Binding a mixed hydrophobic and polar surface on a DUF559 protein

A binder at this site has to cover aromatic and aliphatic side chains while accommodating the charges and backbone groups around them, which give up contact with water when buried. The target is a DUF559 domain-containing protein from Campylobacter concisus, and its partner is a helical minibinder of 92 residues. All structures and binding effects here are computed, not measured, and may be mistaken.

Target sequence: MAYAYEKRVPIKEDIYCDFYIPKGKIYIEFWGYEDDEAYIKRKEQKIELYKKYNLNLIEIDNGTISNLDDYLPKRILKFGVSLNL

Starting binder: QEEELREELEELRDNLDFLVLYRMIRMMARGLRNGEDVDVDAFERQLRARIERFLAQVPPEFRPEFQRIAEERLADALPIARRILEKRRRRQ

Co-folded model of the target and the binder:
């Protein structure tokens, strides 16, 4: 399964995702600490862009880290990419 | 017969790609947990060890090809891992 790091998202706005999986056109974003208002605003803006362009987004943050082994394969499968694990 | 072999090799390639991708994702996730310090040399050693275990399961006639693919994946991943881990150290 091919993948890319720090890929430019092919939309009008100039944003980059952390990881990209071409097979399902899946963009992966890591969200860090969320107490910073500027950071939260930028995060919300990026999420709205993923929605606006109907892009497949997987979000990884403190809430998903402890269950990553279950979370990530299920989300990848949800976007139509089968993993033979 | 050719189709079955092609599918099997594609599955092996997908498994190798996911192995590397998943380890990179886990490394970044550990950085988000605060206080967990992962050095790039240890990460590389662990990743290479997992790749070696994967290669042992690849039919011998295809191991050289998968070794080359693995080196390409490592060459792509390790500079990024080093940048991520260096960035984390500076913030702490």
């Amino acid at each position: 399964m091919a993948y890319a790091y720090e890929k430019r998202v092919p939309i009008k706005e100039d944003i980059y995702c952390d990881f990209y999986i071409p097979k399902g056109k899946i963009y992966i974003e890591f969200w860090g600490y969320e107490d910073d208002e500027a950071y939260i605003k930028r995060k919300e803006q990026k999420i709205e862009l993923y929605k606006k362009y109907n892009l497949n987004l997987i979000e990884i943050d403190n809430g998903t880290i402890s269950n990553l082994d279950d979370y990530l394969p299920k989300r990848i499968l949800k976007f139509g990419v089968s993993l033979n694990l | 017969q050719e189709e079955e072999l092609r599918e099997e090799l594609e599955e092996l390639r997908d498994n190798l790609d996911f192995l590397v991708l998943y380890r990179m994702i886990r490394m970044m996730a550990r950085g988000l947990r605060n206080g967990e310090d992962v050095d790039v040399d240890a990460f590389e050693r662990q990743l290479r060890a997992r790749i070696e275990r994967f290669l042992a399961q690849v039919p011998p006639e295809f191991r050289p090809e998968f070794q080359r693919i693995a080196e390409e994946r490592l060459a792509d991943a390790l500079p990024i891992a080093r940048r991520i881990l260096e960035k984390r150290r500076r913030r702490q």

The target's strands present Phe19, Ile21 and Phe30, while Leu68 and Leu72 come from a helical segment and Met1, Tyr3 and Tyr5 from a loop. Its polar groups include Glu6, Asp18, Asp69 and Asn84. The binder meets this surface with helix 1, the following loop and part of helix 3. Each round makes changes to the working design, the best binder so far, and is judged against it.

Round 1 makes p.Ala77Val in helix 3, which is predicted to be tolerated. Valine rests against target Tyr5 as alanine does, while binder Asp14 and Asp17 lose contacts with target Met1. The extra methyl groups bring no net gain, so alanine stays.

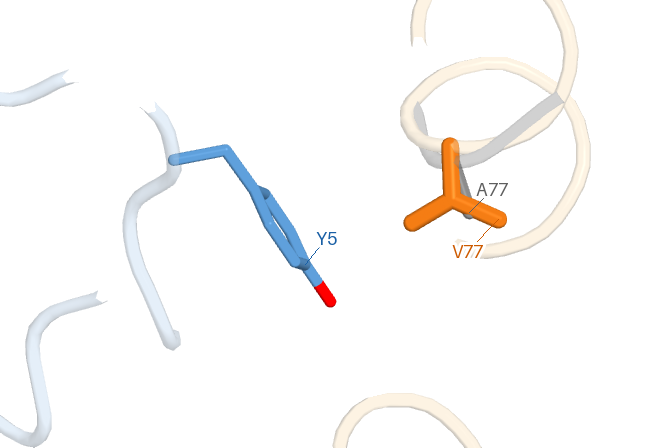
The change p.Ala77Val beside target Tyr5, with the old side chain gray, the new one orange and the target blue. Dashes in these pictures mark polar contacts in a single prediction; some don't hold up in repeat predictions, and the text doesn't count them.

In round 2, p.Arg73Trp is predicted to be damaging. The helix 3 arginine only grazes target Tyr3, yet the variant has no reliable bound arrangement. So slight a contact does not explain the loss.

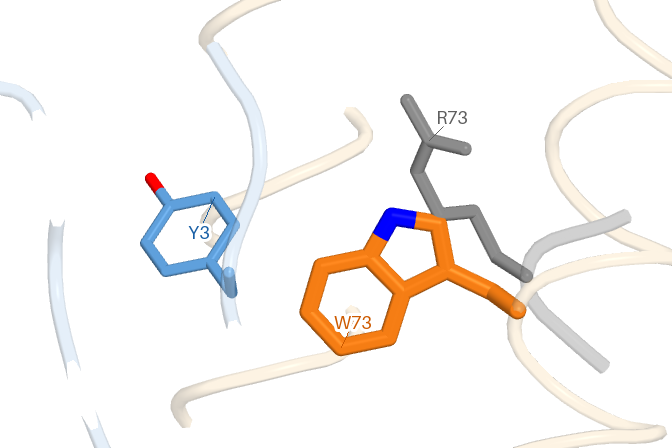
The change p.Arg73Trp with target Tyr3.

Round 3 combines p.Asn15His/p.Phe18Met/p.Val20Leu/p.Arg73Ile, and the predicted effect is damaging. Binder Phe18 originally lies against target Met1, Leu83 and Leu85, and binder Val20 against target Tyr3; the other positions make only glancing contact. The variant cannot be placed with confidence, and no single change can be blamed.

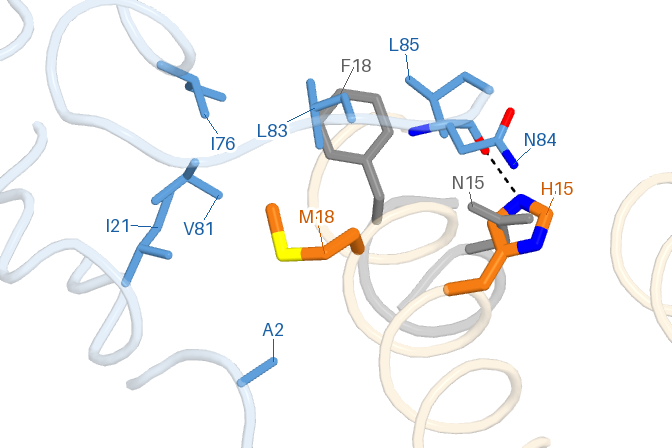
The changes p.Phe18Met/p.Asn15His near target Ile76, Leu83, Asn84 and Leu85.

For round 4, p.Leu21Tyr/p.Ala77Leu is predicted to be severely damaging. Leu21 of binder helix 1 nestles among target Tyr3, Phe19 and Ile21, and no dependable complex emerges for the variant. A larger ring bearing a hydroxyl may fit poorly there, although the leucine introduced beside target Tyr5 could also contribute.

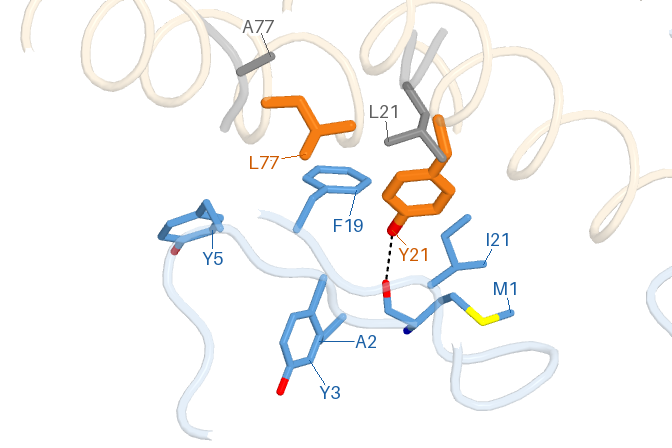
The changes p.Leu21Tyr/p.Ala77Leu with target Tyr3, Tyr5, Phe19 and Ile21.

Round 5 brings p.Arg13Tyr/p.Ile25Tyr, also predicted to be severely damaging. Binder Arg13 merely brushes target Met1, whereas binder Ile25 sits among target Phe19, Phe30, Leu68 and Leu72. Crowding of this hydrophobic patch is a plausible cause, but the variant's placement is too uncertain to show it.

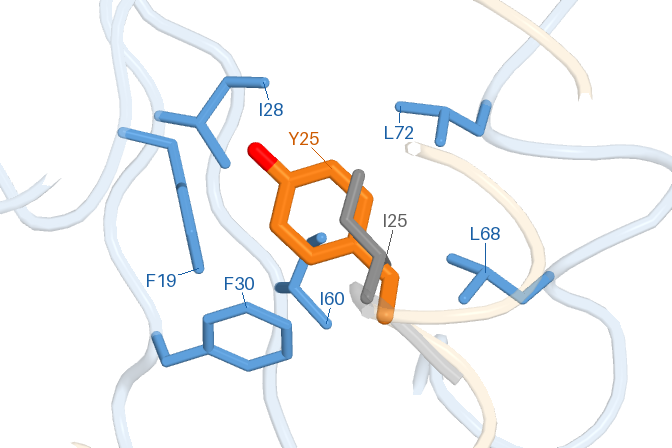
The change p.Ile25Tyr among target Phe19, Phe30, Leu68 and Leu72.

In round 6, p.Phe18Gln/p.Leu32Val is predicted to be tolerated. Glutamine gives up the ring's contacts with target Met1 and Leu85, keeps Leu83 and hydrogen bonds to the Asn84 backbone, perhaps in compensation. In the binder loop, the shorter valine withdraws from target Phe30 and Ile65, while binder Ala29 reaches that phenylalanine. The pair is not kept.

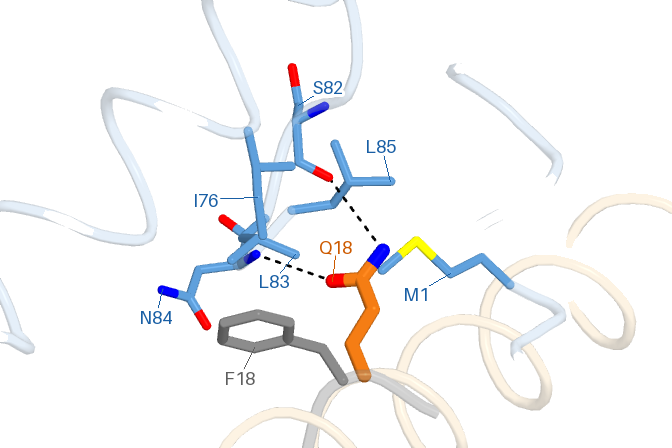
The change p.Phe18Gln with target Met1, Leu83, Asn84 and Leu85.

Round 7 tries p.Glu11Val/p.Asp17His, with a damaging predicted result. Binder Glu11 hydrogen bonds to target Asn84, and binder Asp17 to the backbone of target Met1. Valine's side chain cannot form such a bond and histidine has a different geometry, which may matter, though no trustworthy complex is available for comparison.

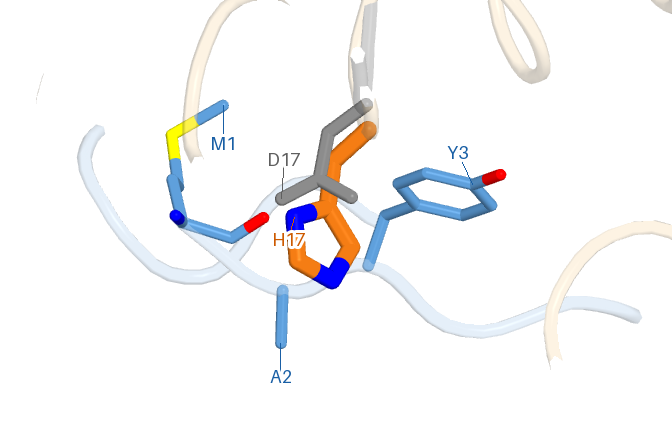
The change p.Asp17His beside target Met1, Ala2 and Tyr3.

The pair in round 8, p.Ile25Lys/p.Asp76Phe, is predicted to be severely damaging. Binder Asp76 hardly reaches target Tyr5, so suspicion falls on the lysine, which would carry a charge into the hydrophobic patch around target Phe19 and Leu68. The variant's binding mode is unresolved.

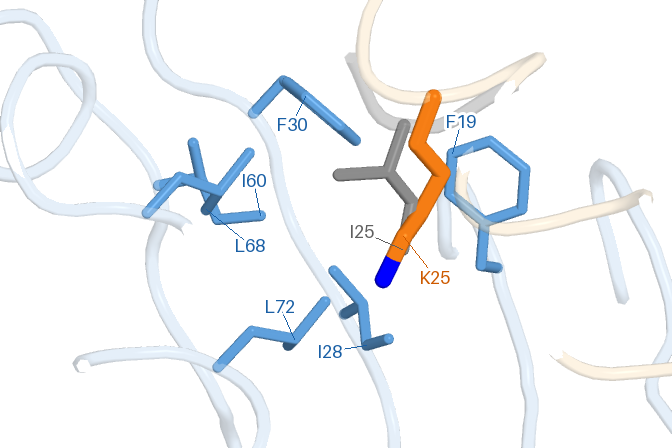
The change p.Ile25Lys, laid onto the earlier design's pose, with target Phe19, Phe30, Leu68 and Leu72.

Round 9 introduces p.Met24Trp/p.Asp76Ser, and the prediction is again severely damaging. The flexible Met24 of binder helix 1 fits against target Tyr5 and Phe19, whereas the variant finds no convincing position. A rigid indole may be too bulky there, but its effect is not separated from the serine's.

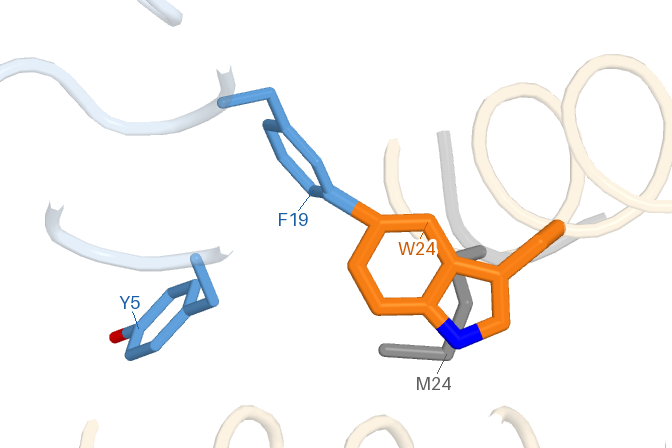
The change p.Met24Trp with target Tyr5 and Phe19.

In round 10, p.Leu32Arg is predicted to be advantageous. This loop residue keeps contact with target Phe30 and releases Ile65. Elsewhere, binder Phe18, Met24 and Ala29 gain target Leu72, Tyr3 and Phe30 respectively, while binder Ile25 loses some packing. Arginine may suit this edge because its hydrocarbon stem can touch a ring while its charge stays in water. The variant becomes the working design.

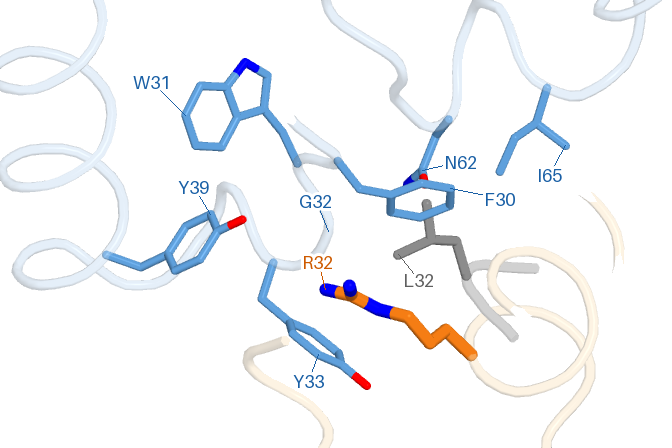
The change p.Leu32Arg near target Phe30, Tyr33, Asn62 and Ile65.

Round 11 reverses a charge in helix 1 with p.Glu8Arg, which is predicted to be tolerated. Neither side chain engages the target persistently. Binder Arg26 picks up contacts with target Ile65 and Leu68, but without overall benefit, and the change is dropped.

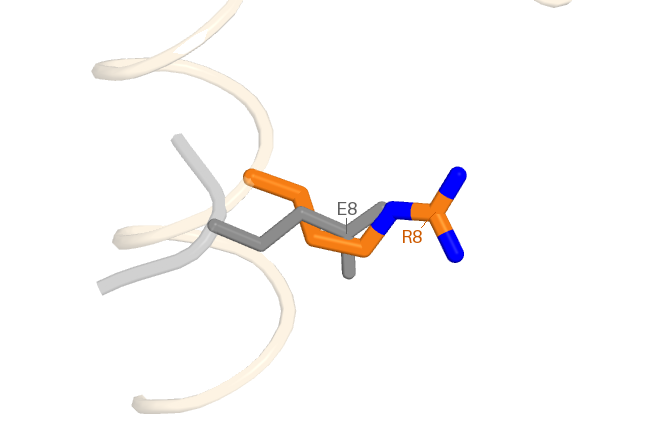
The change p.Glu8Arg, with no target residue close enough to draw.

For round 12, p.Asp17Val/p.Leu21Tyr/p.Ile25Trp/p.Arg33Thr is predicted to be severely damaging. Large rings replace the aliphatic side chains against target Phe19, the aspartate bonded to target Met1 goes, and so does the arginine touching target Asn62 and Ile65. Overfilling is a reasonable guess, but there is no reliable structure to confirm it.

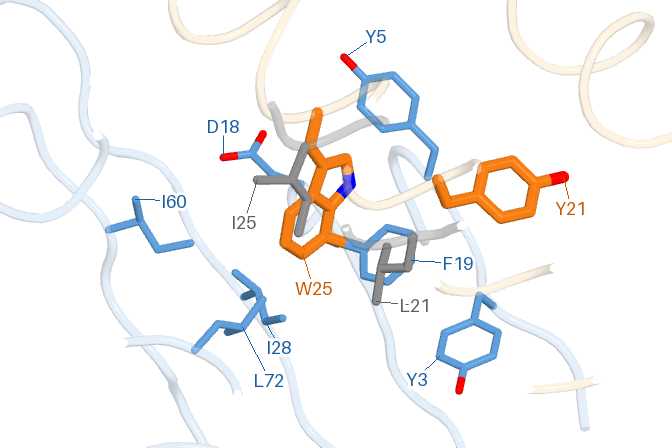
The changes p.Ile25Trp/p.Leu21Tyr with target Tyr3, Phe19, Ile28, Ile60 and Leu72.

Round 13 makes p.Leu21Phe alone, and it is predicted to be damaging. The ring retains target Tyr3, Phe19 and Ile21 and adds Met1 and Ile28, but binder Val20 and Met24 both lose target Tyr3. The extra bulk may displace its neighbours, which would also fit the tyrosine variants. Touching more of the target need not mean fitting it better.

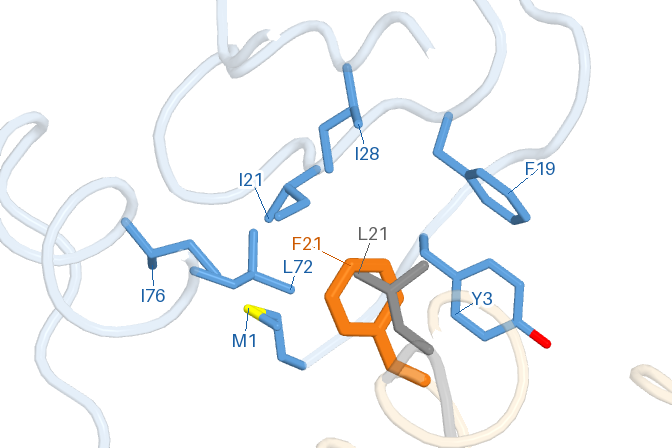
The change p.Leu21Phe among target Met1, Tyr3, Phe19, Ile21 and Ile28.

In round 14, p.Met24Glu/p.Arg73Leu is predicted to be severely damaging. In the working design Met24 covers target Tyr3 and Phe19, while binder Arg73 has no lasting contact. The variant cannot be positioned reliably. Burying a carboxylate against rings is probably costly, although round 2 warns that position 73 can matter too.

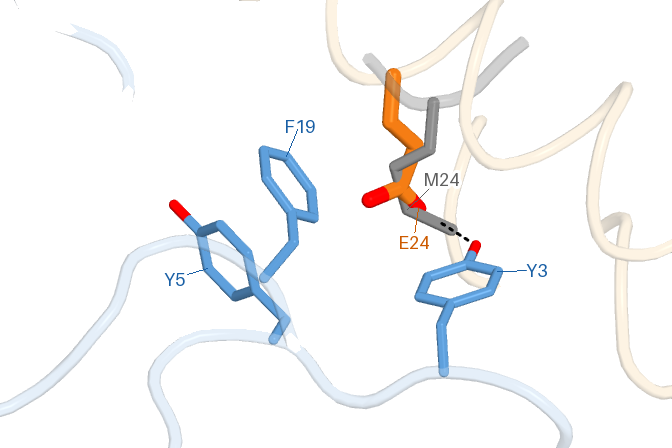
The change p.Met24Glu with target Tyr3, Tyr5 and Phe19.

Round 15 pairs p.Glu11Ile/p.Ala29Pro, with an advantageous predicted effect. Isoleucine leans on target Asn84 instead of hydrogen bonding to it, and proline meets target Tyr33 where alanine met Phe30 and Ile65. Binder Arg30 takes over target Phe30 from binder Arg32, and binder Arg26 bonds to the backbone of target Ile65. Proline's restricted backbone may reshape the loop, but neither change is isolated. Both are carried forward.

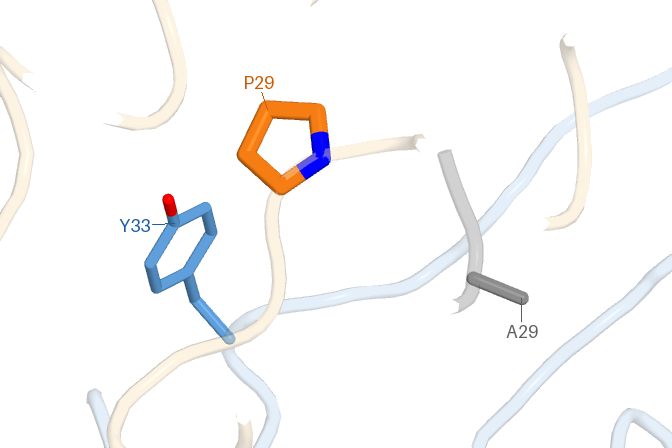
The change p.Ala29Pro beside target Tyr33, with the old binder laid onto the new pose.

The set in round 16, p.Ile11Asp/p.Met28His/p.Arg33Asn/p.Glu52Arg, is predicted to be advantageous. Aspartate restores a hydrogen bond to target Asn84. Histidine keeps methionine's contacts with target Asp18, Phe19 and Phe30, and a polar ring may suit that mixed setting. Binder positions 33 and 52 make no stable contact. Binder Ile25 gains target Ile28, Phe30 and Leu72 as the loop gives up some contacts. Credit belongs to the set, which enters the working design.

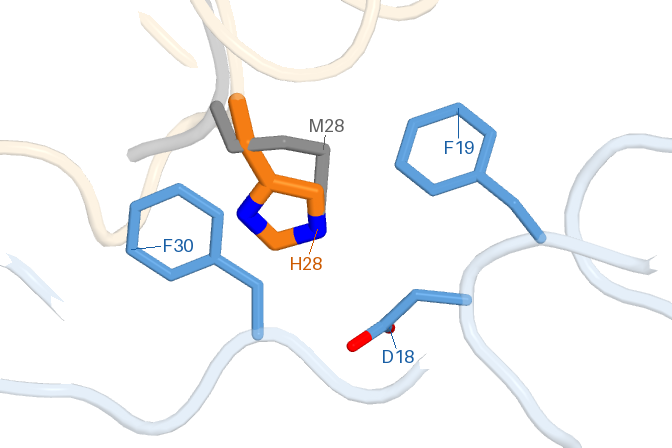
The change p.Met28His with target Asp18, Phe19 and Phe30.

Round 17 tests p.Phe18Leu/p.Asp39Ser, predicted to be damaging. Leucine holds target Met1, Leu83 and Leu85 but loses the ring's reach to Leu72, Pro73 and Ile76; binder loop position 39 has no regular contact either way. Lost packing may be responsible. The glutamine tolerated in round 6 differs in offering a hydrogen bond and in replacing a less engaged ring.

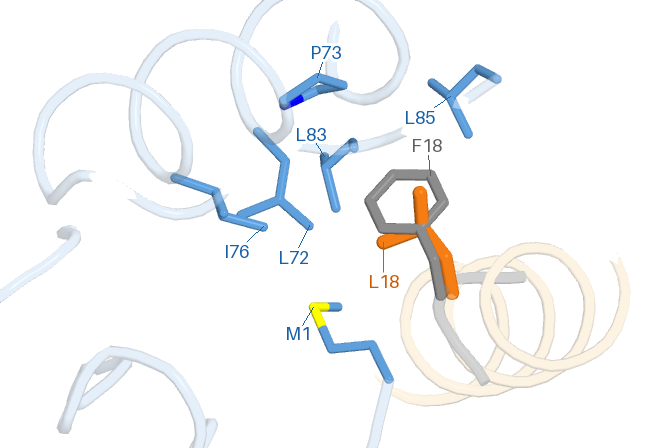
The change p.Phe18Leu among target Met1, Leu72, Pro73, Ile76, Leu83 and Leu85.

In round 18, p.Glu3Arg/p.Val20Ala is predicted to be advantageous. Alanine still touches target Tyr3, and binder position 3 has no sustained contact before or after. Binder Tyr22 gains a hydrogen bond to target Asp69 and binder Asp14 reaches target Leu83, while binder Asn15 and Asp17 lose bonds to the target backbone. A smaller side chain may let helix 1 settle differently, but the charge reversal could also contribute. Both changes are kept.

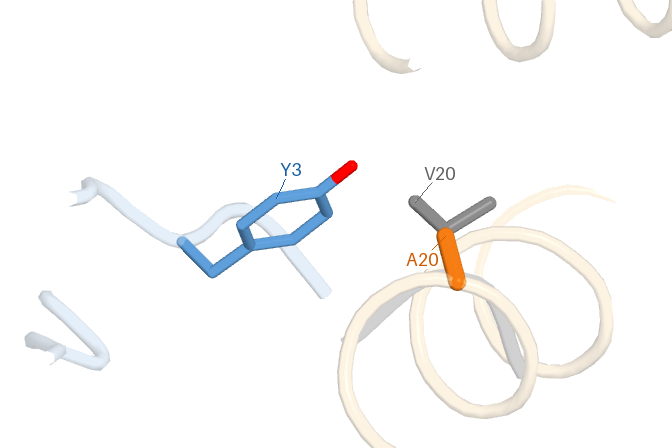
The change p.Val20Ala beside target Tyr3.

The best design overall carries p.Glu3Arg/p.Glu11Asp/p.Val20Ala/p.Met28His/p.Ala29Pro/p.Leu32Arg/p.Arg33Asn/p.Glu52Arg. Together these changes are predicted to be highly advantageous relative to the start, and the interface is modelled with confidence.

Final binder: QERELREELEDLRDNLDFLALYRMIRMHPRGRNNGEDVDVDAFERQLRARIRRFLAQVPPEFRPEFQRIAEERLADALPIARRILEKRRRRQ

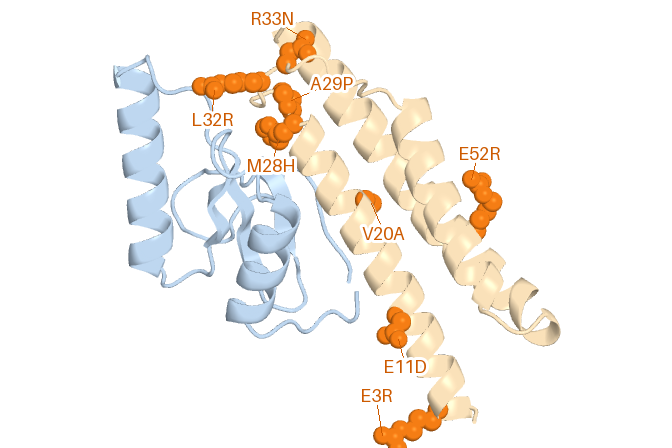
The final complex, with the target pale blue, the binder pale orange and side chains that differ from the start as orange spheres.

For this target, the predictions favor a hydrophobic face on binder helix 1. Leu21, Met24 and Ile25 gather around target Phe19 and appear to need medium-sized, nonpolar side chains. Binder Phe18 spreads from target Met1 to Leu72 and Leu85, and alanine suffices at binder position 20.

Around that face, they favor polar partners. Binder Asp11, Tyr22 and His28 hydrogen bond to target Asn84, Asp69 and Asp18 respectively. In the proline-containing binder loop, Arg30 forms a salt bridge with target Asp18, and binder Arg32, the only change predicted to help by itself, lies against target Tyr33 and Asn62. Binder helix 3 covers target Tyr5 with Ile80 and Ile84, and pairs its Arg83 and Lys87 with target Glu6.

The predictions argue against aromatic rings at binder position 21 and tryptophan at 73. On the weaker evidence of combined changes, they also discourage large rings or charges at binder positions 24 and 25, replacing Asp17, and trimming Phe18 to a smaller nonpolar side chain.